Student: The target is a PCRF domain-containing protein from Chloroflexota: MDALKQEVRQAWEERVIEAQTKIWETIEPELARWQYEQMNAQRLLSKAQDQAGRETWQTQVDVYQMLVIEAENDLEKEQEELALCEAMIAEIDADLAASD

The starting nanobody, numbered sequentially, is: QVQLVESGGGLVQAGDSLRLACAASGIDLSTYSIGWFRQAPGKEREYIARITGSDGRTYYADSVKGRYTISRDNAKNTAYLQMNSLKPEDTANYYCAAVDKSSLYFNFIIDSYWGQGTQVTVSS

Modelled complex:
Amino acid sequence: MDALKQEVRQAWEERVIEAQTKIWETIEPELARWQYEQMNAQRLLSKAQDQAGRETWQTQVDVYQMLVIEAENDLEKEQEELALCEAMIAEIDADLAASD
Amino acid sequence: QVQLVESGGGLVQAGDSLRLACAASGIDLSTYSIGWFRQAPGKEREYIARITGSDGRTYYADSVKGRYTISRDNAKNTAYLQMNSLKPEDTANYYCAAVDKSSLYFNFIIDSYWGQGTQVTVSS
């Protein structure tokens, strides 16, 4: 019984690591990059001297805004996964403590 | 040669639904991401939704989550935006765009193609 609970607990912990890895190695670095590139595109838009330049940099501002919003949504999804996994681990730990 | 044409806009009342379409030619929507943006008078253009190419993943801005649904019909090379529970603040010119995120790995500017827009007006 307790050995099976430990195996289930380990499966949840592996999901925690997977979600943390996505956040730290992909989502947060991409979000920071897209925010930086959006700021840079906004700066170039403010300096544009003709309509072609304004259209080019306005398009880039819009597309980088999309990338930022999507990365924020991906982050929220992984944070929700972490909260689920942590709640399930806490439940297993409470059950194990009760059986002492 | 790439052309995106939006349709389905119009005048509706608050609470109504509309379905916008984005018909593409010159590109294959099954491999491109299609996004929807909108621009209200006097405001900056706002991203609202995207469907990715081959895996069909969807994204929504917070302002439209739960009310809008993006979809795609690959046989018709057309993307759709189903808009429910429309509000006066949804009044805008709606644009579809085909976006190639992978272009960031090879150059400084994200490649994108844009339609001319379709007007949606929501009266109270």

Tutor: Every structure here, and every gain, loss or tie, is a computational estimate rather than a measurement.

Student: Would Leu104Ile + Ile110Tyr hurt the binder's grip?

Tutor: Yes, it is predicted to weaken binding. In the starting CDR3 loop, Leu104 rests against target Trp34 and Tyr64, while Ile110 meets target Val63 and Tyr64. The variant has no reliable pose, so the cause is unclear.

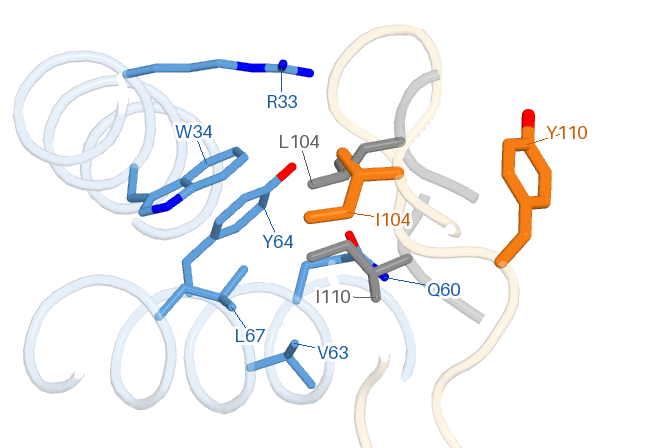
Leu104Ile + Ile110Tyr near target Trp34 and Tyr64, with old side chains gray, new ones orange and target residues blue. In every panel, a dashed line is a polar contact in that particular model; the text follows the consensus of the predictions, so the two can differ.

Student: Does Val99Ile + Ile110Ser + Ser112Phe damage the interface?

Tutor: Yes, predicted binding suffers. Binder Val99 and Ile110 both cover target Val63, which Ser112 only grazes. Serine at 110 may sacrifice nonpolar contact, but no dependable structure confirms that.

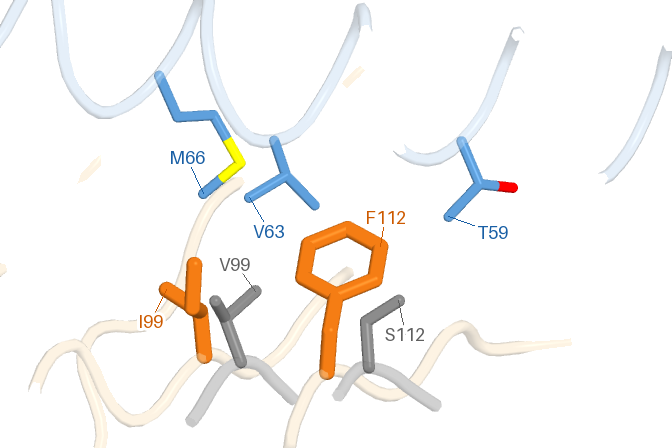
Val99Ile and Ser112Phe near target Thr59, Val63 and Met66.

Student: Does Tyr105Phe + Asn107Gly enhance affinity?

Tutor: Yes, computed affinity improves, and both swaps carry forward. Gly107 makes a backbone hydrogen bond to target Tyr64, perhaps because glycine lets the loop bend differently; position 105 still has no stable contact. The binder shifts, pairing its Lys101 with target Glu30 while losing some contacts at 109 and 110.

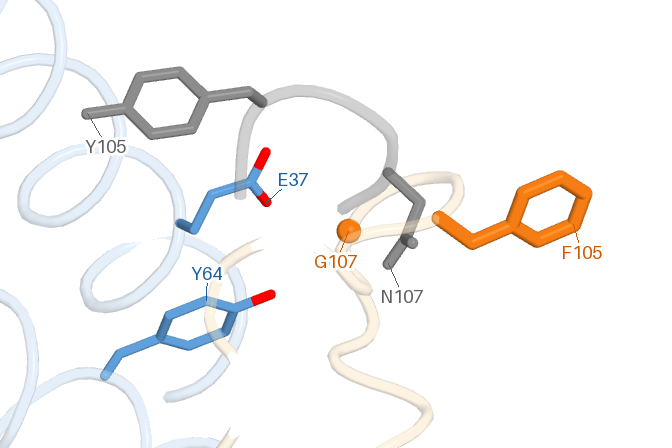
Tyr105Phe + Asn107Gly near target Glu37 and Tyr64, with the old binder overlaid on the new pose.

Student: What does Val99Phe + Phe106Ile + Phe108Gly do to affinity?

Tutor: It raises predicted affinity greatly, making this the best design so far. Phe99 keeps valine's partners, target Val63 and Met66, and may cover them more fully. The binder shifts again, and Ile106 gains a backbone hydrogen bond to target Arg33. Gly108 gives up packing against target Thr56, Trp57 and Gln60 but retains the backbone bond to Tyr64. No single swap can take the credit.

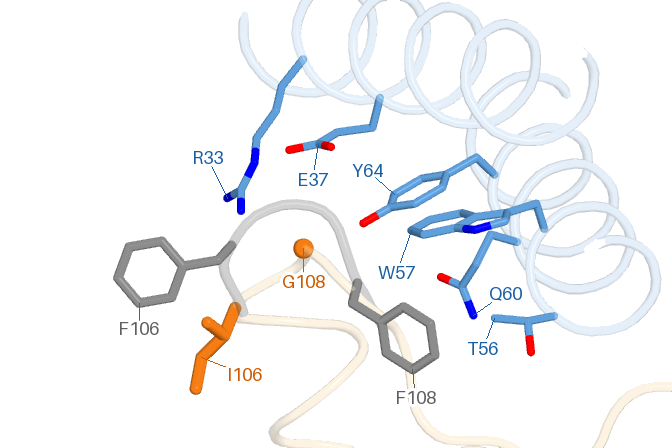
Phe106Ile and Phe108Gly near target Arg33, Trp57 and Tyr64.

Student: Would Leu29Phe + Tyr59Asn + Lys101Ala raise or lower binding?

Tutor: Raise it, the predictions say, and all three swaps stay. In CDR2, Asn59 still touches target Glu70 but hydrogen-bonds to Asn73 instead of Asp74. Binder Arg57 loses both a salt bridge to target Asp74 and a possible repulsion from Lys77. Positions 29 and 101 make no lasting contact before or after.

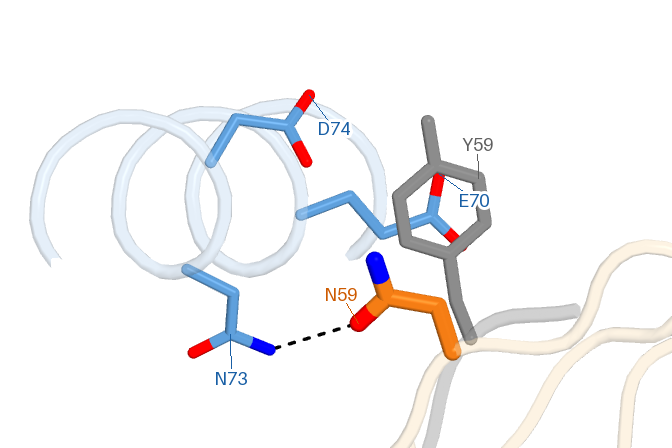
Tyr59Asn near target Glu70, Asn73 and Asp74.

Student: I need to at least match the best design so far. Does Arg50Glu + Ile106Leu + Ile110Tyr clear that bar?

Tutor: No, it is predicted to fall far short, with no trustworthy pose. Binder Arg50 forms a salt bridge with target Glu70, so glutamate plausibly turns attraction into repulsion, though the other swaps may contribute.

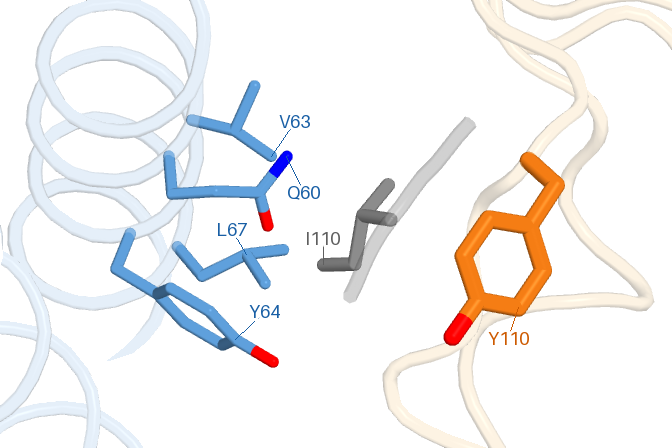
Ile110Tyr near target Val63 and Tyr64, with the variant overlaid on the earlier pose.

Student: Would Phe105Leu + Ile106Ala + Ser112Asn loosen the grip?

Tutor: Yes, modelled binding weakens. Ala106 keeps the backbone bond to target Arg33, Leu105 adds another, and position 112 remains peripheral. These contacts don't explain the loss.

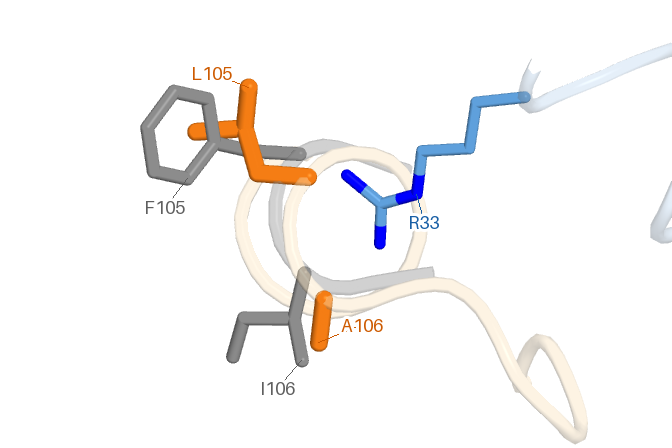
Phe105Leu and Ile106Ala near target Arg33.

Student: Can you tell me whether Arg50His + Phe105Glu + Ile109Tyr damages the interface?

Tutor: Yes, binding is expected to suffer. His50 replaces the salt bridge to target Glu70 with a hydrogen bond, and in the shifted pose binder Tyr47 and Asn59 lose that glutamate. This may outweigh Tyr109's added contact with target Gln60.

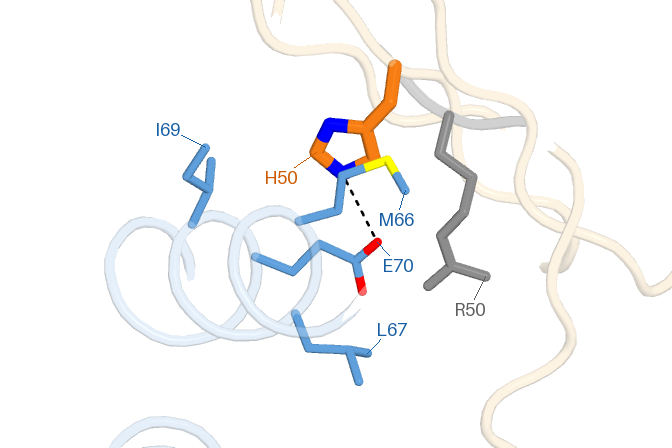
Arg50His near target Met66, Ile69 and Glu70.

Student: Does Gly108Ala + Ile109Pro show enhanced affinity?

Tutor: No, predicted affinity diminishes. Position 108 loses its backbone bond to target Tyr64, and 109 moves from target Trp57 to Gln60. Both swaps restrict the backbone, which may distort the loop.

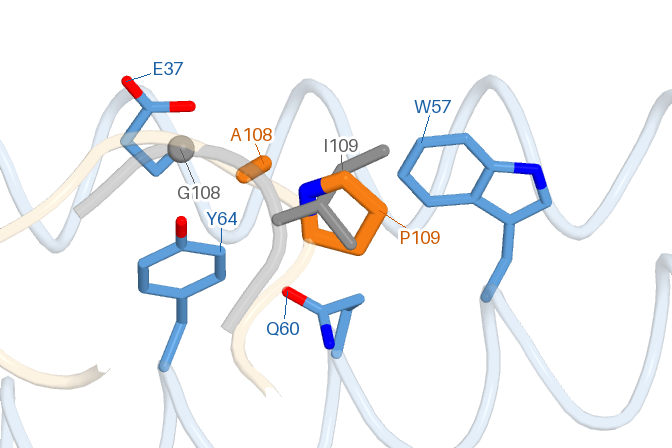
Gly108Ala + Ile109Pro near target Trp57, Gln60 and Tyr64.

Student: What happens to affinity with Phe99Arg + Phe105Leu?

Tutor: Computed affinity drops sharply, and no convincing pose emerges. Binder Phe99 sits against target Val63 and Met66, a nonpolar patch that probably accommodates a charge poorly.

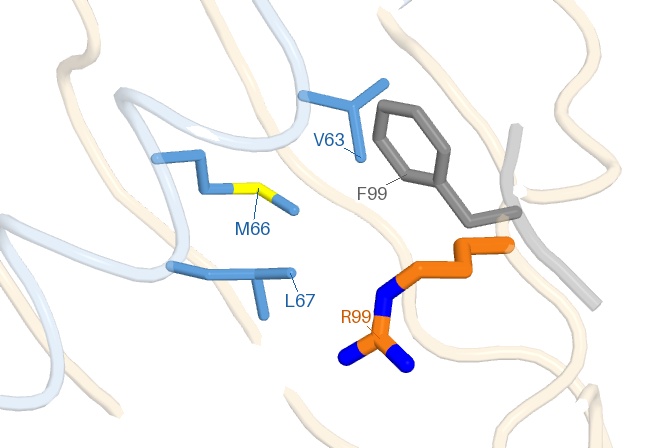
Phe99Arg near target Val63, Met66 and Leu67.

Student: Should I expect Arg50Tyr + Ile110Leu to raise or lower binding?

Tutor: Lower it greatly, by prediction. Tyrosine cannot form the salt bridge to target Glu70, and leucine branches differently from the isoleucine lying against target Val63 and Tyr64. Without a reliable pose, either explanation is tentative.

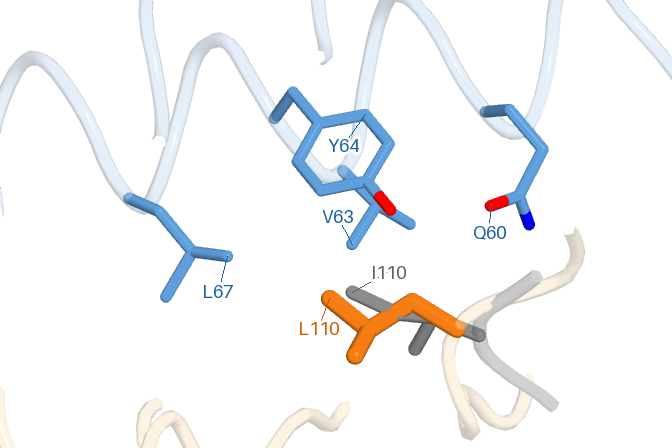
Ile110Leu near target Gln60, Val63 and Tyr64.

Student: Is Arg50Lys + Ile109Ala + Ser112Gly at least as good as the best design so far?

Tutor: No, its predicted binding falls far short. Lys50 preserves the salt bridge, yet binder Tyr47 loses target Glu70, Ala109 no longer reaches target Trp57, and Ile106 loses its bond to target Arg33. A positive charge at 50 apparently isn't enough.

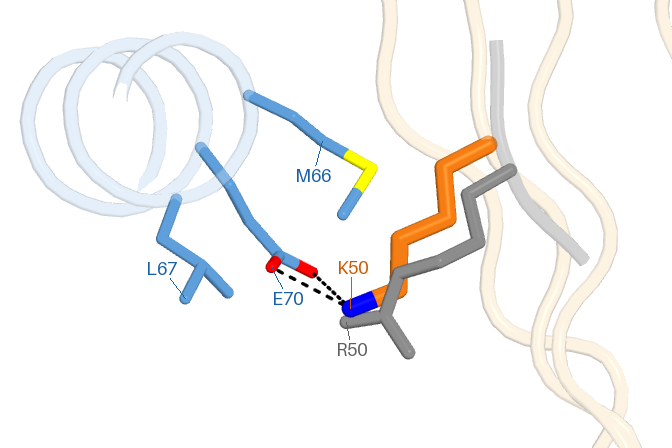
Arg50Lys near target Met66, Leu67 and Glu70.

Student: Would Phe99Val + Leu104Trp + Ile106Asp hurt the grip?

Tutor: Yes, it is expected to weaken. Trp104 keeps target Leu67 and adds Arg33 and Trp34, but Asp106 loses the backbone bond to Arg33. Val99 retains phenylalanine's partners, though perhaps with less coverage.

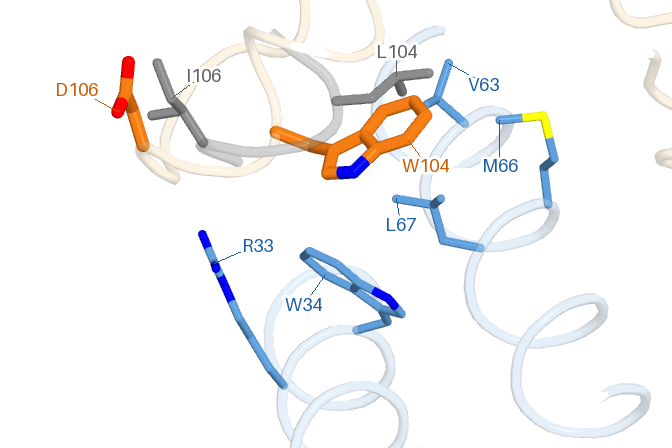
Leu104Trp and Ile106Asp near target Arg33, Trp34 and Leu67.

Student: Does Arg50Ser + Ile106Val + Ile109Leu harm the interface?

Tutor: Yes, modelled binding suffers badly. Ser50 offers target Glu70 a hydrogen bond in place of the salt bridge, and binder Tyr47 again loses that partner. The backbone bonds at binder 106 and 108 also disappear, and Leu109's broader packing evidently doesn't compensate.

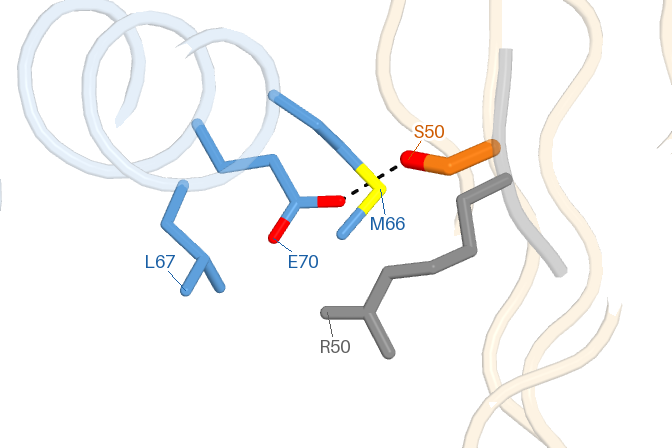
Arg50Ser near target Met66, Leu67 and Glu70.

Student: Does Phe99Leu + Leu104Phe + Ile110Met improve affinity?

Tutor: No, computed affinity declines. Phe104 and Met110 keep their predecessors' contacts, but Leu99 loses target Val63, and the loop's backbone bonds to target Arg33 and Tyr64 go. Any of these losses could matter.

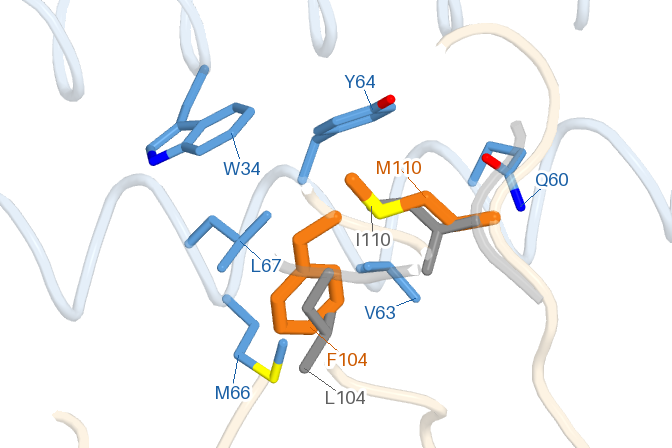
Leu104Phe and Ile110Met near target Val63, Tyr64 and Leu67.

Student: What does Phe105Ile + Ile106Trp + Ile109Phe do to affinity?

Tutor: It leaves predicted affinity about the same, so the swaps aren't kept. Phe109 extends beyond target Trp57 to Thr56 and Gln60 without evident benefit. Trp106 retains the backbone bond to target Arg33 despite its bulk.

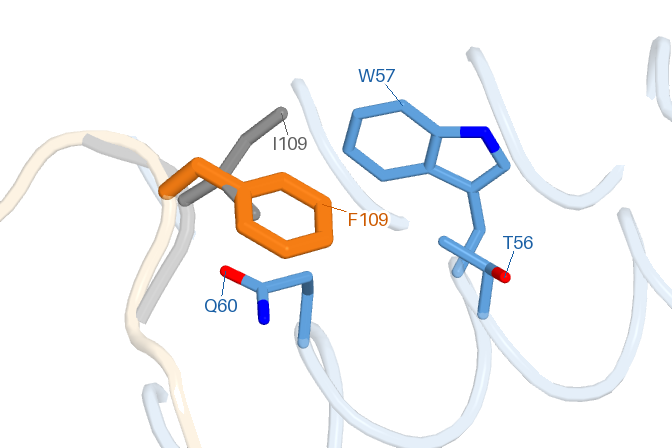
Ile109Phe near target Thr56, Trp57 and Gln60.

Student: Would Phe105His + Ile106Thr + Ile109Tyr raise or lower binding?

Tutor: Neither; modelled binding is comparable, and the best design so far stands. Tyr109 spreads as phenylalanine does, Thr106 keeps the backbone bond, and His105 only brushes the target. These positions seem fairly tolerant.

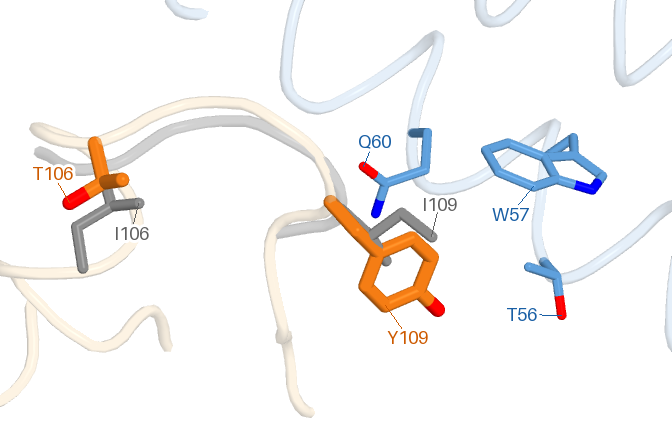
Ile106Thr and Ile109Tyr, shown with target Thr56, Trp57 and Gln60.

Student: Does Phe105Leu + Ile110Thr at least match the best design so far?

Tutor: No, it is predicted to fall short. Thr110 keeps the backbone bond to target Gln60 and contact with Val63 but loses Tyr64, while binder Leu104 loses target Leu67. Smaller, more polar threonine may suit this greasy surface less well.

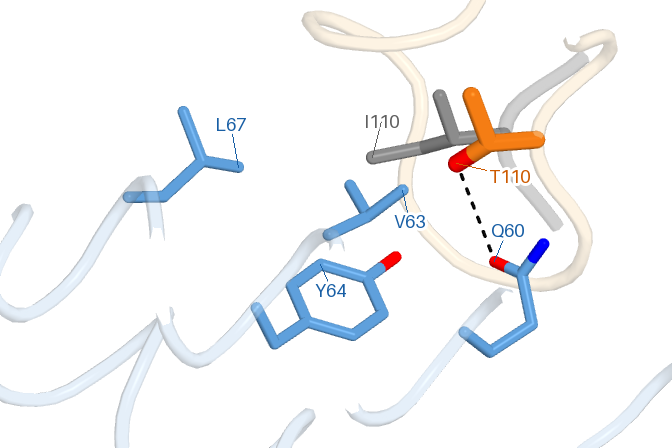
Ile110Thr near target Gln60, Val63, Tyr64 and Leu67.

Student: Which design is best overall?

Tutor: The one combining Leu29Phe + Tyr59Asn + Val99Phe + Lys101Ala + Tyr105Phe + Phe106Ile + Asn107Gly + Phe108Gly. It has a confidently modelled interface and is predicted to bind far better than the start: QVQLVESGGGLVQAGDSLRLACAASGIDFSTYSIGWFRQAPGKEREYIARITGSDGRTNYADSVKGRYTISRDNAKNTAYLQMNSLKPEDTANYYCAAFDASSLFIGGIIDSYWGQGTQVTVSS

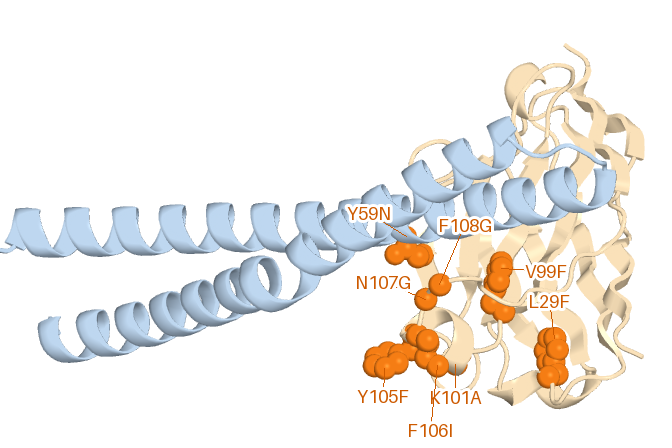
The final complex, with the target pale blue, the binder pale orange and side chains differing from the start as orange spheres.

Student: What does this target want from a binder?

Tutor: The predictions favor nonpolar cover for its helical patch of Val63, Tyr64, Met66 and Leu67: an aromatic ring at binder 99, isoleucine at 110 and leucine at 104, supported by framework Phe37 and Tyr47. Around that patch, they favor binder Arg45 and Arg50 pairing with target Asp62 and Glu70, Tyr47 hydrogen-bonding to that same glutamate, and Asn59 to target Asn73.

They also favor glycines at binder 107 and 108, in a loop that makes backbone bonds to target Arg33, Gln60 and Tyr64. Binder 105, 106 and 109 accept several side chains, though extra packing at 109 brings no clear gain.

They disfavor replacing Arg50 or Ile110, even conservatively, putting a smaller or charged residue at 99, and stiffening 108 and 109. Since every variant combines swaps, each single-position preference remains an inference.